# Designing a nanobody against a bacterial nucleotidyltransferase domain protein

The target is a bacterial polymerase beta nucleotidyltransferase domain-containing protein.

Target sequence: MERIYEEIAKIGRRNRVQKIVLFGSRARNTNHEKSDIDIAVYGCDDFEQFQHEVEEQTWTLLQYDIIDMEQDGISEELKQEIKKDGVILYEKI

Starting nanobody, numbered sequentially along the chain: QVQLQESGGGLVQPGGSLRLSCAASGSIASFKFSGWYRQPPGKQREWVATINRSGVTMYADSVKGRFAISRDNAKNTVYLQMNDLKPEDTAVYYCNAADHDDDSWGQGTQVTVSS

Every structure and outcome here is a computed view of the interface, and none comes from a laboratory measurement.

Round 1. The predicted effect of Phe33Ser + Thr57Ala is weaker target engagement than the starting nanobody, our first baseline. The changes remove an aromatic ring from CDR1 and trim a small polar side chain in CDR2. Neither design settles into a reliable pose, so no particular contact can explain the drop, and the baseline stays.

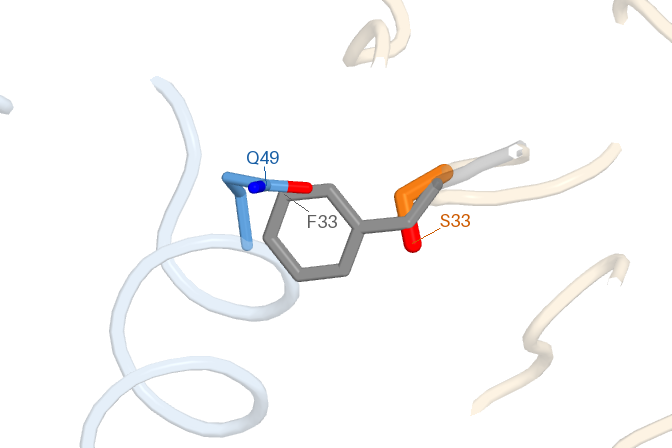
Phe33Ser near target Gln49, with the earlier binder overlaid on the variant's pose; in all close-ups the old side chain is gray, the new one orange and target residues blue. The close-ups each come from a single predicted structure, whose polar contacts are dashed; the discussion ignores those that don't recur across predictions.

Round 2. Versus the baseline, the Val56Leu + Met58Lys variant is predicted to bind about equally well. Within CDR2, one hydrophobic side chain grows and another gives way to a positive charge. The binder's placement remains uncertain, and neither change is kept.

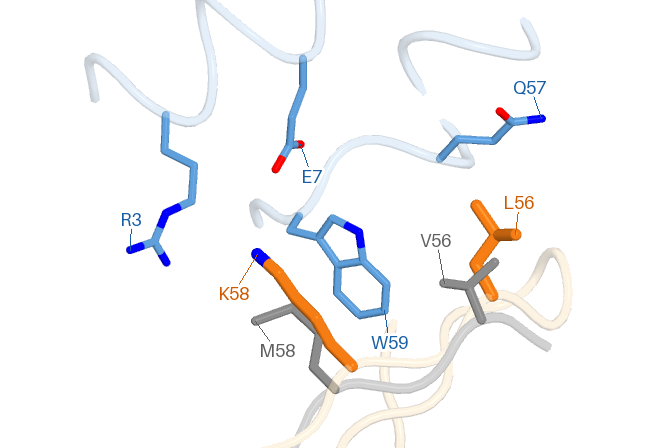
Val56Leu + Met58Lys, shown with target Arg3, Glu7, Gln57 and Trp59.

Round 3. If Lys32His + Asp99Glu is introduced, binding is expected to weaken. CDR1 trades a long, positively charged side chain for a mostly neutral ring, while an acidic side chain in CDR3 lengthens. With no trustworthy pose, the cause stays open, and the pair is dropped.

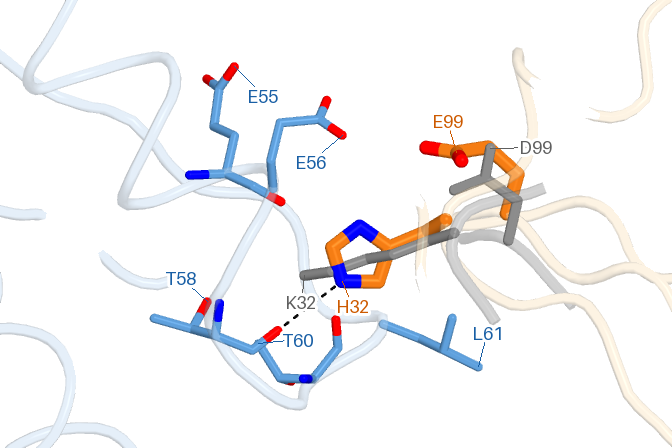
Lys32His + Asp99Glu beside target Glu55, Glu56, Thr58, Thr60 and Leu61.

Round 4. Phe33Leu + Met58Phe seems to diminish predicted affinity. Both positions stay hydrophobic, with CDR1 losing an aromatic ring and CDR2 gaining one. Again there is no dependable interface to interpret, and the starting design stands.

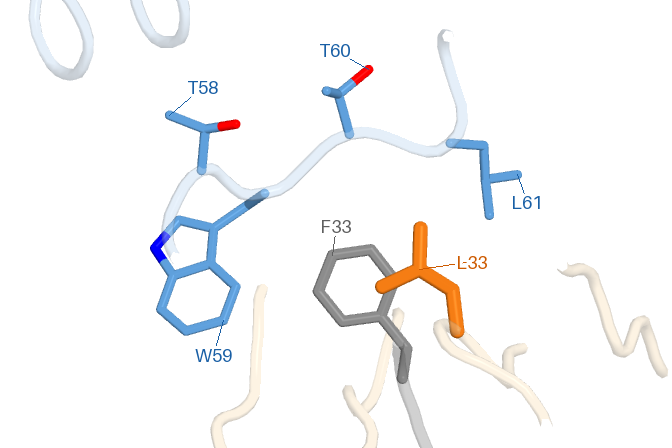
Phe33Leu with target Thr58, Trp59, Thr60 and Leu61.

Round 5. With Phe33Met + Asp99Ser, computed engagement falls below the baseline. A flexible chain replaces the CDR1 ring, and CDR3 loses a negative charge. The pose is still unresolved and the pair is discarded. Every variant lacking Phe33 has so far done worse, which hints that the ring matters, although a second change always came along.

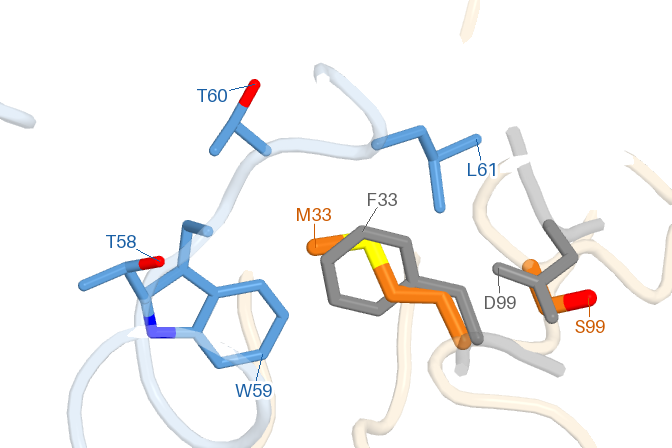
Phe33Met + Asp99Ser alongside target Thr58, Trp59, Thr60 and Leu61.

Round 6. Against the baseline, the Asn52Leu + Val56Gln variant is predicted to be a far stronger binder. A well-defined pose appears where the starting design had none. In CDR2, Leu52 rests against target Gln57 and Trp59, where a helix runs into a loop. Binder Gln56 also lies against target Gln57 and hydrogen-bonds to its backbone.

Leucine plausibly offers the tryptophan a better nonpolar surface than asparagine does, and glutamine supplies an amide that valine lacks. This round cannot divide the credit, and both changes enter the new baseline.

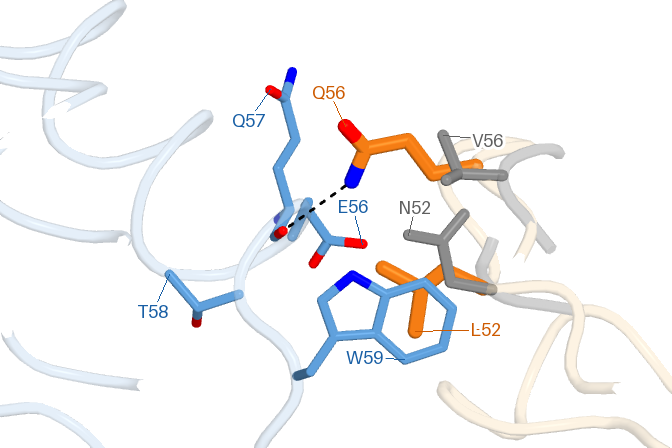
Asn52Leu + Val56Gln with target Glu56, Gln57, Thr58 and Trp59.

Round 7. Introducing Leu52Val + Gln56Ile is expected to weaken binding sharply. The baseline's contacts with target Gln57 and Trp59 give way to an uncertain pose. Valine may be too short to cover the surface that leucine does, and the isoleucine side chain cannot form a hydrogen bond. Hydrophobic character alone appears insufficient here, so Leu52 and Gln56 stay.

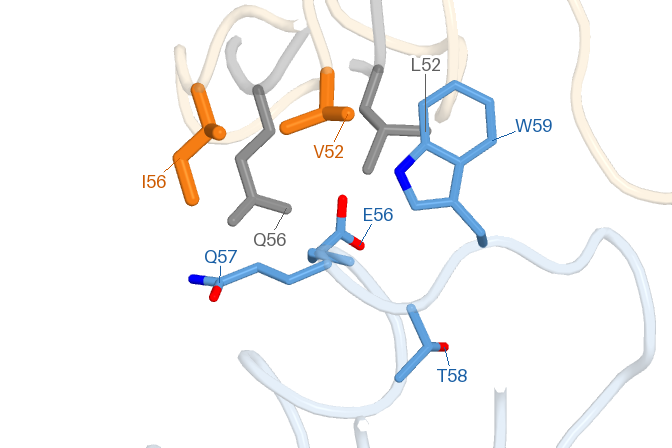
Leu52Val + Gln56Ile beside target Glu56, Gln57, Thr58 and Trp59.

Round 8. Leu52Trp + Gln56Asp appears to cut predicted affinity severely. Once more, the model cannot place the binder reliably. Tryptophan may crowd the space against target Gln57 and Trp59, while aspartate is shorter than glutamine and brings negative charge toward an acidic stretch of the target. Either could be responsible, and both are rejected.

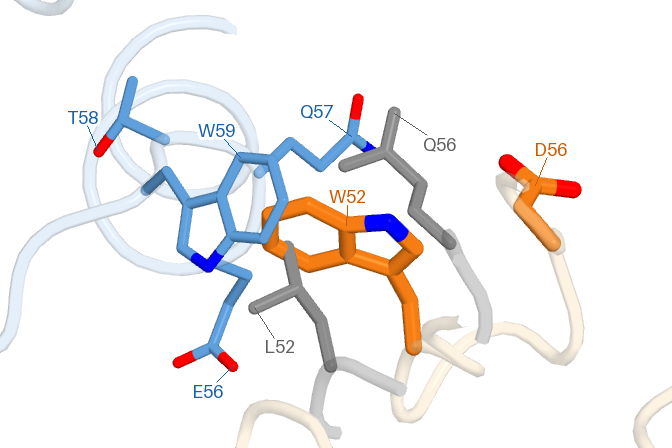
Leu52Trp + Gln56Asp, drawn with target Glu56, Gln57, Thr58 and Trp59.

Round 9. For Arg53Leu + Asp99Glu, predicted engagement is greatly reduced relative to the baseline. Arg53 in CDR2 forms a salt bridge with target Glu56, whereas Asp99 in CDR3 only grazes target Leu61. The variant has no settled pose. Losing the charge pair is the likelier cause, though Asp99Glu also featured in the weaker variant of round 3. The baseline is retained.

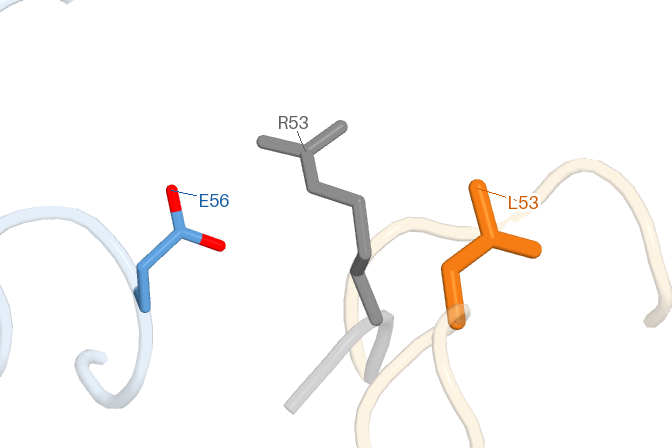
Arg53Leu next to target Glu56.

Round 10. Compared with the baseline, the Lys32Thr + Phe33His variant is computed to be a much weaker binder. In the baseline, Lys32 hydrogen-bonds to the backbone of target Glu55, Thr58 and Thr60 and lies against Glu56 and Leu61. Its neighbor Phe33 covers target Trp59, Thr60 and Leu61.

The variant docks differently: Thr32 touches target Asp45, and His33 leans on target Arg16 and hydrogen-bonds to the backbone of Arg16 and Gly43. These new contacts evidently do not compensate, which suggests that the original CDR1 pair anchors the binder. It stays in place.

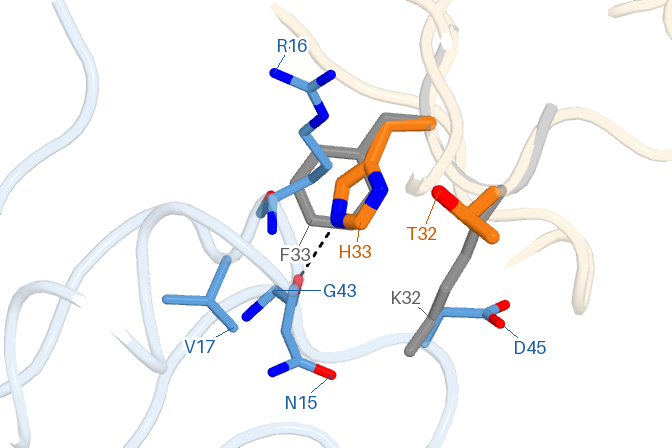
Lys32Thr + Phe33His with target Asn15, Arg16, Val17, Gly43 and Asp45, the earlier binder overlaid on the variant's pose.

Round 11. If Phe31Tyr + Leu52Asn is introduced, modelled binding weakens. Position 31 in CDR1 makes no consistent target contact with either ring. Asn52 still meets target Trp59 but loses leucine's contact with Gln57. Binder Gln56 gives up its backbone hydrogen bond and Lys32 its contact with target Leu61, while Gln56 gains target Trp59 and Ala98 gains Leu61.

The pair is not kept, and leucine seems the better fit at 52. Still, a pose survives with the original asparagine restored, suggesting that Gln56 contributed to the gain in round 6.

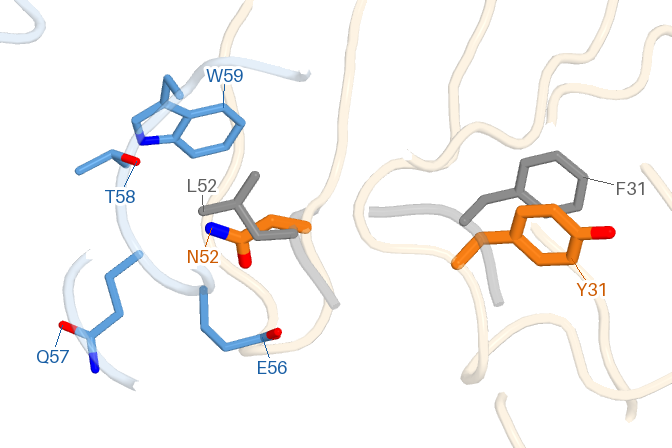
Phe31Tyr + Leu52Asn, shown with target Glu56, Gln57, Thr58 and Trp59.

Round 12. Met58Lys + Asp99Ser seems to enhance predicted affinity. Binder Lys58 lies against target Trp59 as methionine did, and Ser99 merely brushes target Leu61, like the aspartate before it. The contacts therefore do not explain the gain. One possibility is that adding a positive charge and removing a negative one suits this acidic target, while lysine's hydrocarbon stem preserves the packing.

Both changes join the baseline. Each appeared without benefit in rounds 2 and 5, but with other partners and before there was a defined pose.

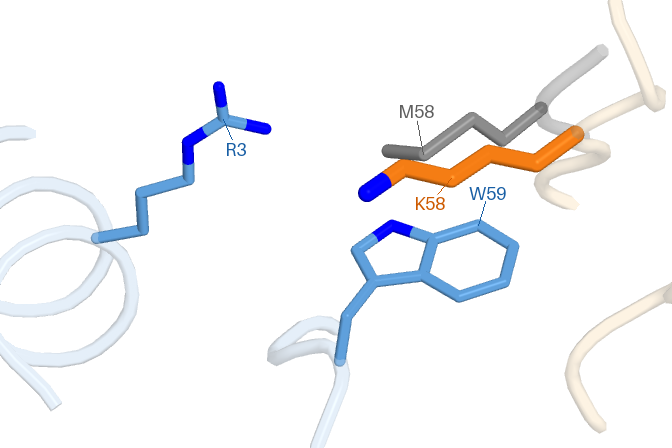
Met58Lys with target Arg3 and Trp59.

Round 13. The computed effect of Phe33Ile + Ala98Trp is a steep fall in engagement. Phe33 had spanned target Trp59, Thr60 and Leu61, and Ala98 in CDR3 had only skimmed Leu61. The variant lacks a reliable pose. Branched isoleucine may not reproduce the ring's broad, flat surface, and tryptophan may not fit where alanine sat. Neither is adopted.

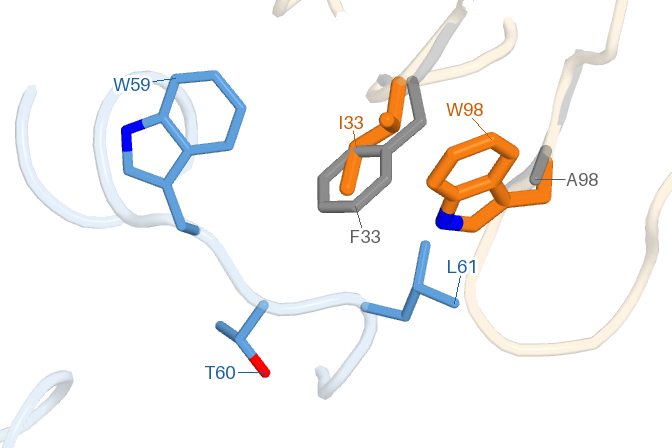
Phe33Ile + Ala98Trp beside target Trp59, Thr60 and Leu61.

Round 14. Versus the baseline, the Leu52Val + Arg53Leu variant is predicted to bind far more weakly. It shortens the side chain resting on target Gln57 and Trp59 and removes the salt bridge to target Glu56, and the pose becomes uncertain. Both changes have appeared in heavy losses before, always with a partner, so their separate costs remain unknown. The baseline holds.

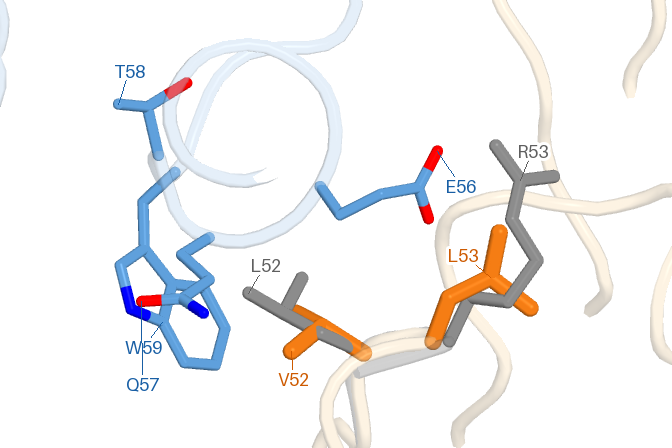
Leu52Val + Arg53Leu with target Glu56, Gln57, Thr58 and Trp59, the variant overlaid on the earlier design's pose.

Round 15. If Lys32Met + Ser54Ala is introduced, binding is expected to drop steeply. No dependable pose remains. Methionine approaches lysine's length but lacks the amino group that hydrogen-bonds to the backbone of target Glu55, Thr58 and Thr60. Ser54 in CDR2 had simply rested against target Glu56, so the lysine looks like the greater loss. The pair is set aside.

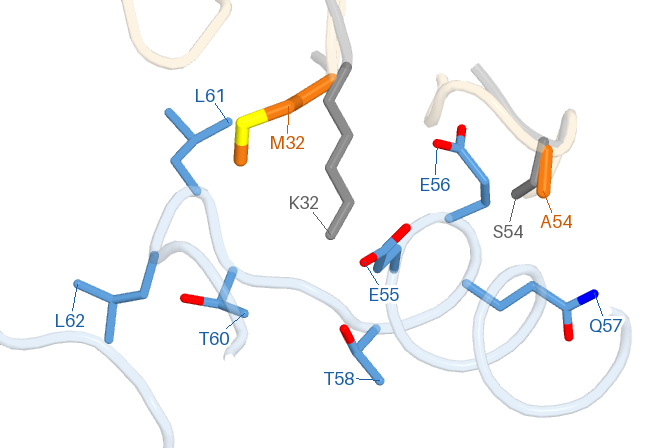
Lys32Met + Ser54Ala with target Glu55 through Thr58 and Thr60 through Leu62, the variant overlaid on the earlier design's pose.

Round 16. Ala29Ser + Ser54Ala appears to raise predicted affinity. Position 29 in CDR1 has no stable target contact before or after, and Ala54 sits against target Glu56 as serine did. Binder Gln56 even loses its hydrogen bond to the backbone of target Gln57, so the contacts offer no clear reason for the gain. Both changes are kept. Since alanine is tolerated at 54 here, Lys32Met probably caused the loss in round 15.

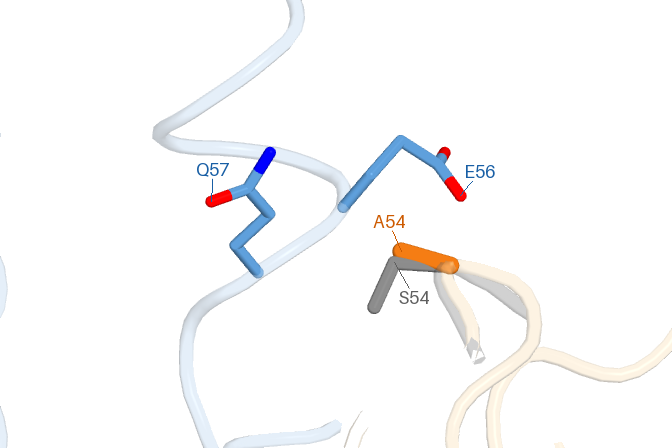
Ser54Ala beside target Glu56 and Gln57.

The best design overall is the round 16 variant, carrying Ala29Ser + Asn52Leu + Ser54Ala + Val56Gln + Met58Lys + Asp99Ser. It has a confidently modelled interface and is predicted to bind far better than the starting nanobody.

Final sequence: QVQLQESGGGLVQPGGSLRLSCAASGSISSFKFSGWYRQPPGKQREWVATILRAGQTKYADSVKGRFAISRDNAKNTVYLQMNDLKPEDTAVYYCNAASHDDDSWGQGTQVTVSS

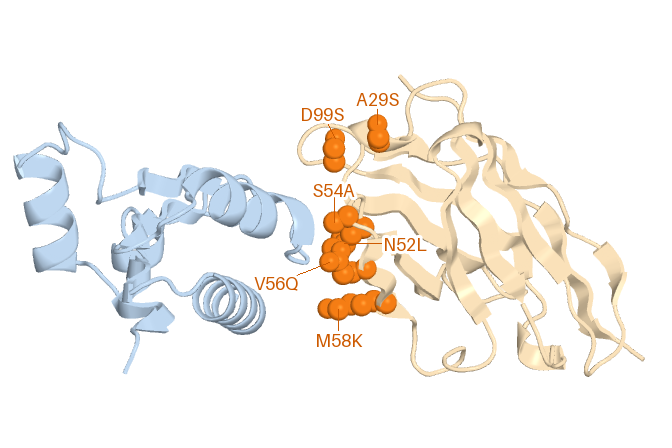
The whole final complex, with the target pale blue, the binder pale orange and side chains that differ from the start as orange spheres.

The predictions favor a binder that grips the helix end at target Glu55 to Gln57 and the following loop through Gln63. Target Trp59 is the hub, contacted by binder Phe33, Thr50, Leu52, Gln56 and Lys58, while His100 in CDR3 covers target Leu61, Leu62 and Gln63.

In CDR1, they favor lysine at 32 to reach the target backbone and phenylalanine at 33 to lie across the loop. In CDR2, they favor leucine at 52, arginine at 53 to pair with target Glu56, a small residue at 54, and glutamine at 56, whose packing persists even when its hydrogen bond does not. Lys58 together with a neutral Ser99 is also preferred.

They argue against removing the positive charge at 32 or 53, replacing Phe33, making 52 smaller or much bulkier, putting a branched hydrophobic or acidic residue at 56, or placing a large ring at 98. Because every change was made as part of a pair, these preferences for single positions remain inferences.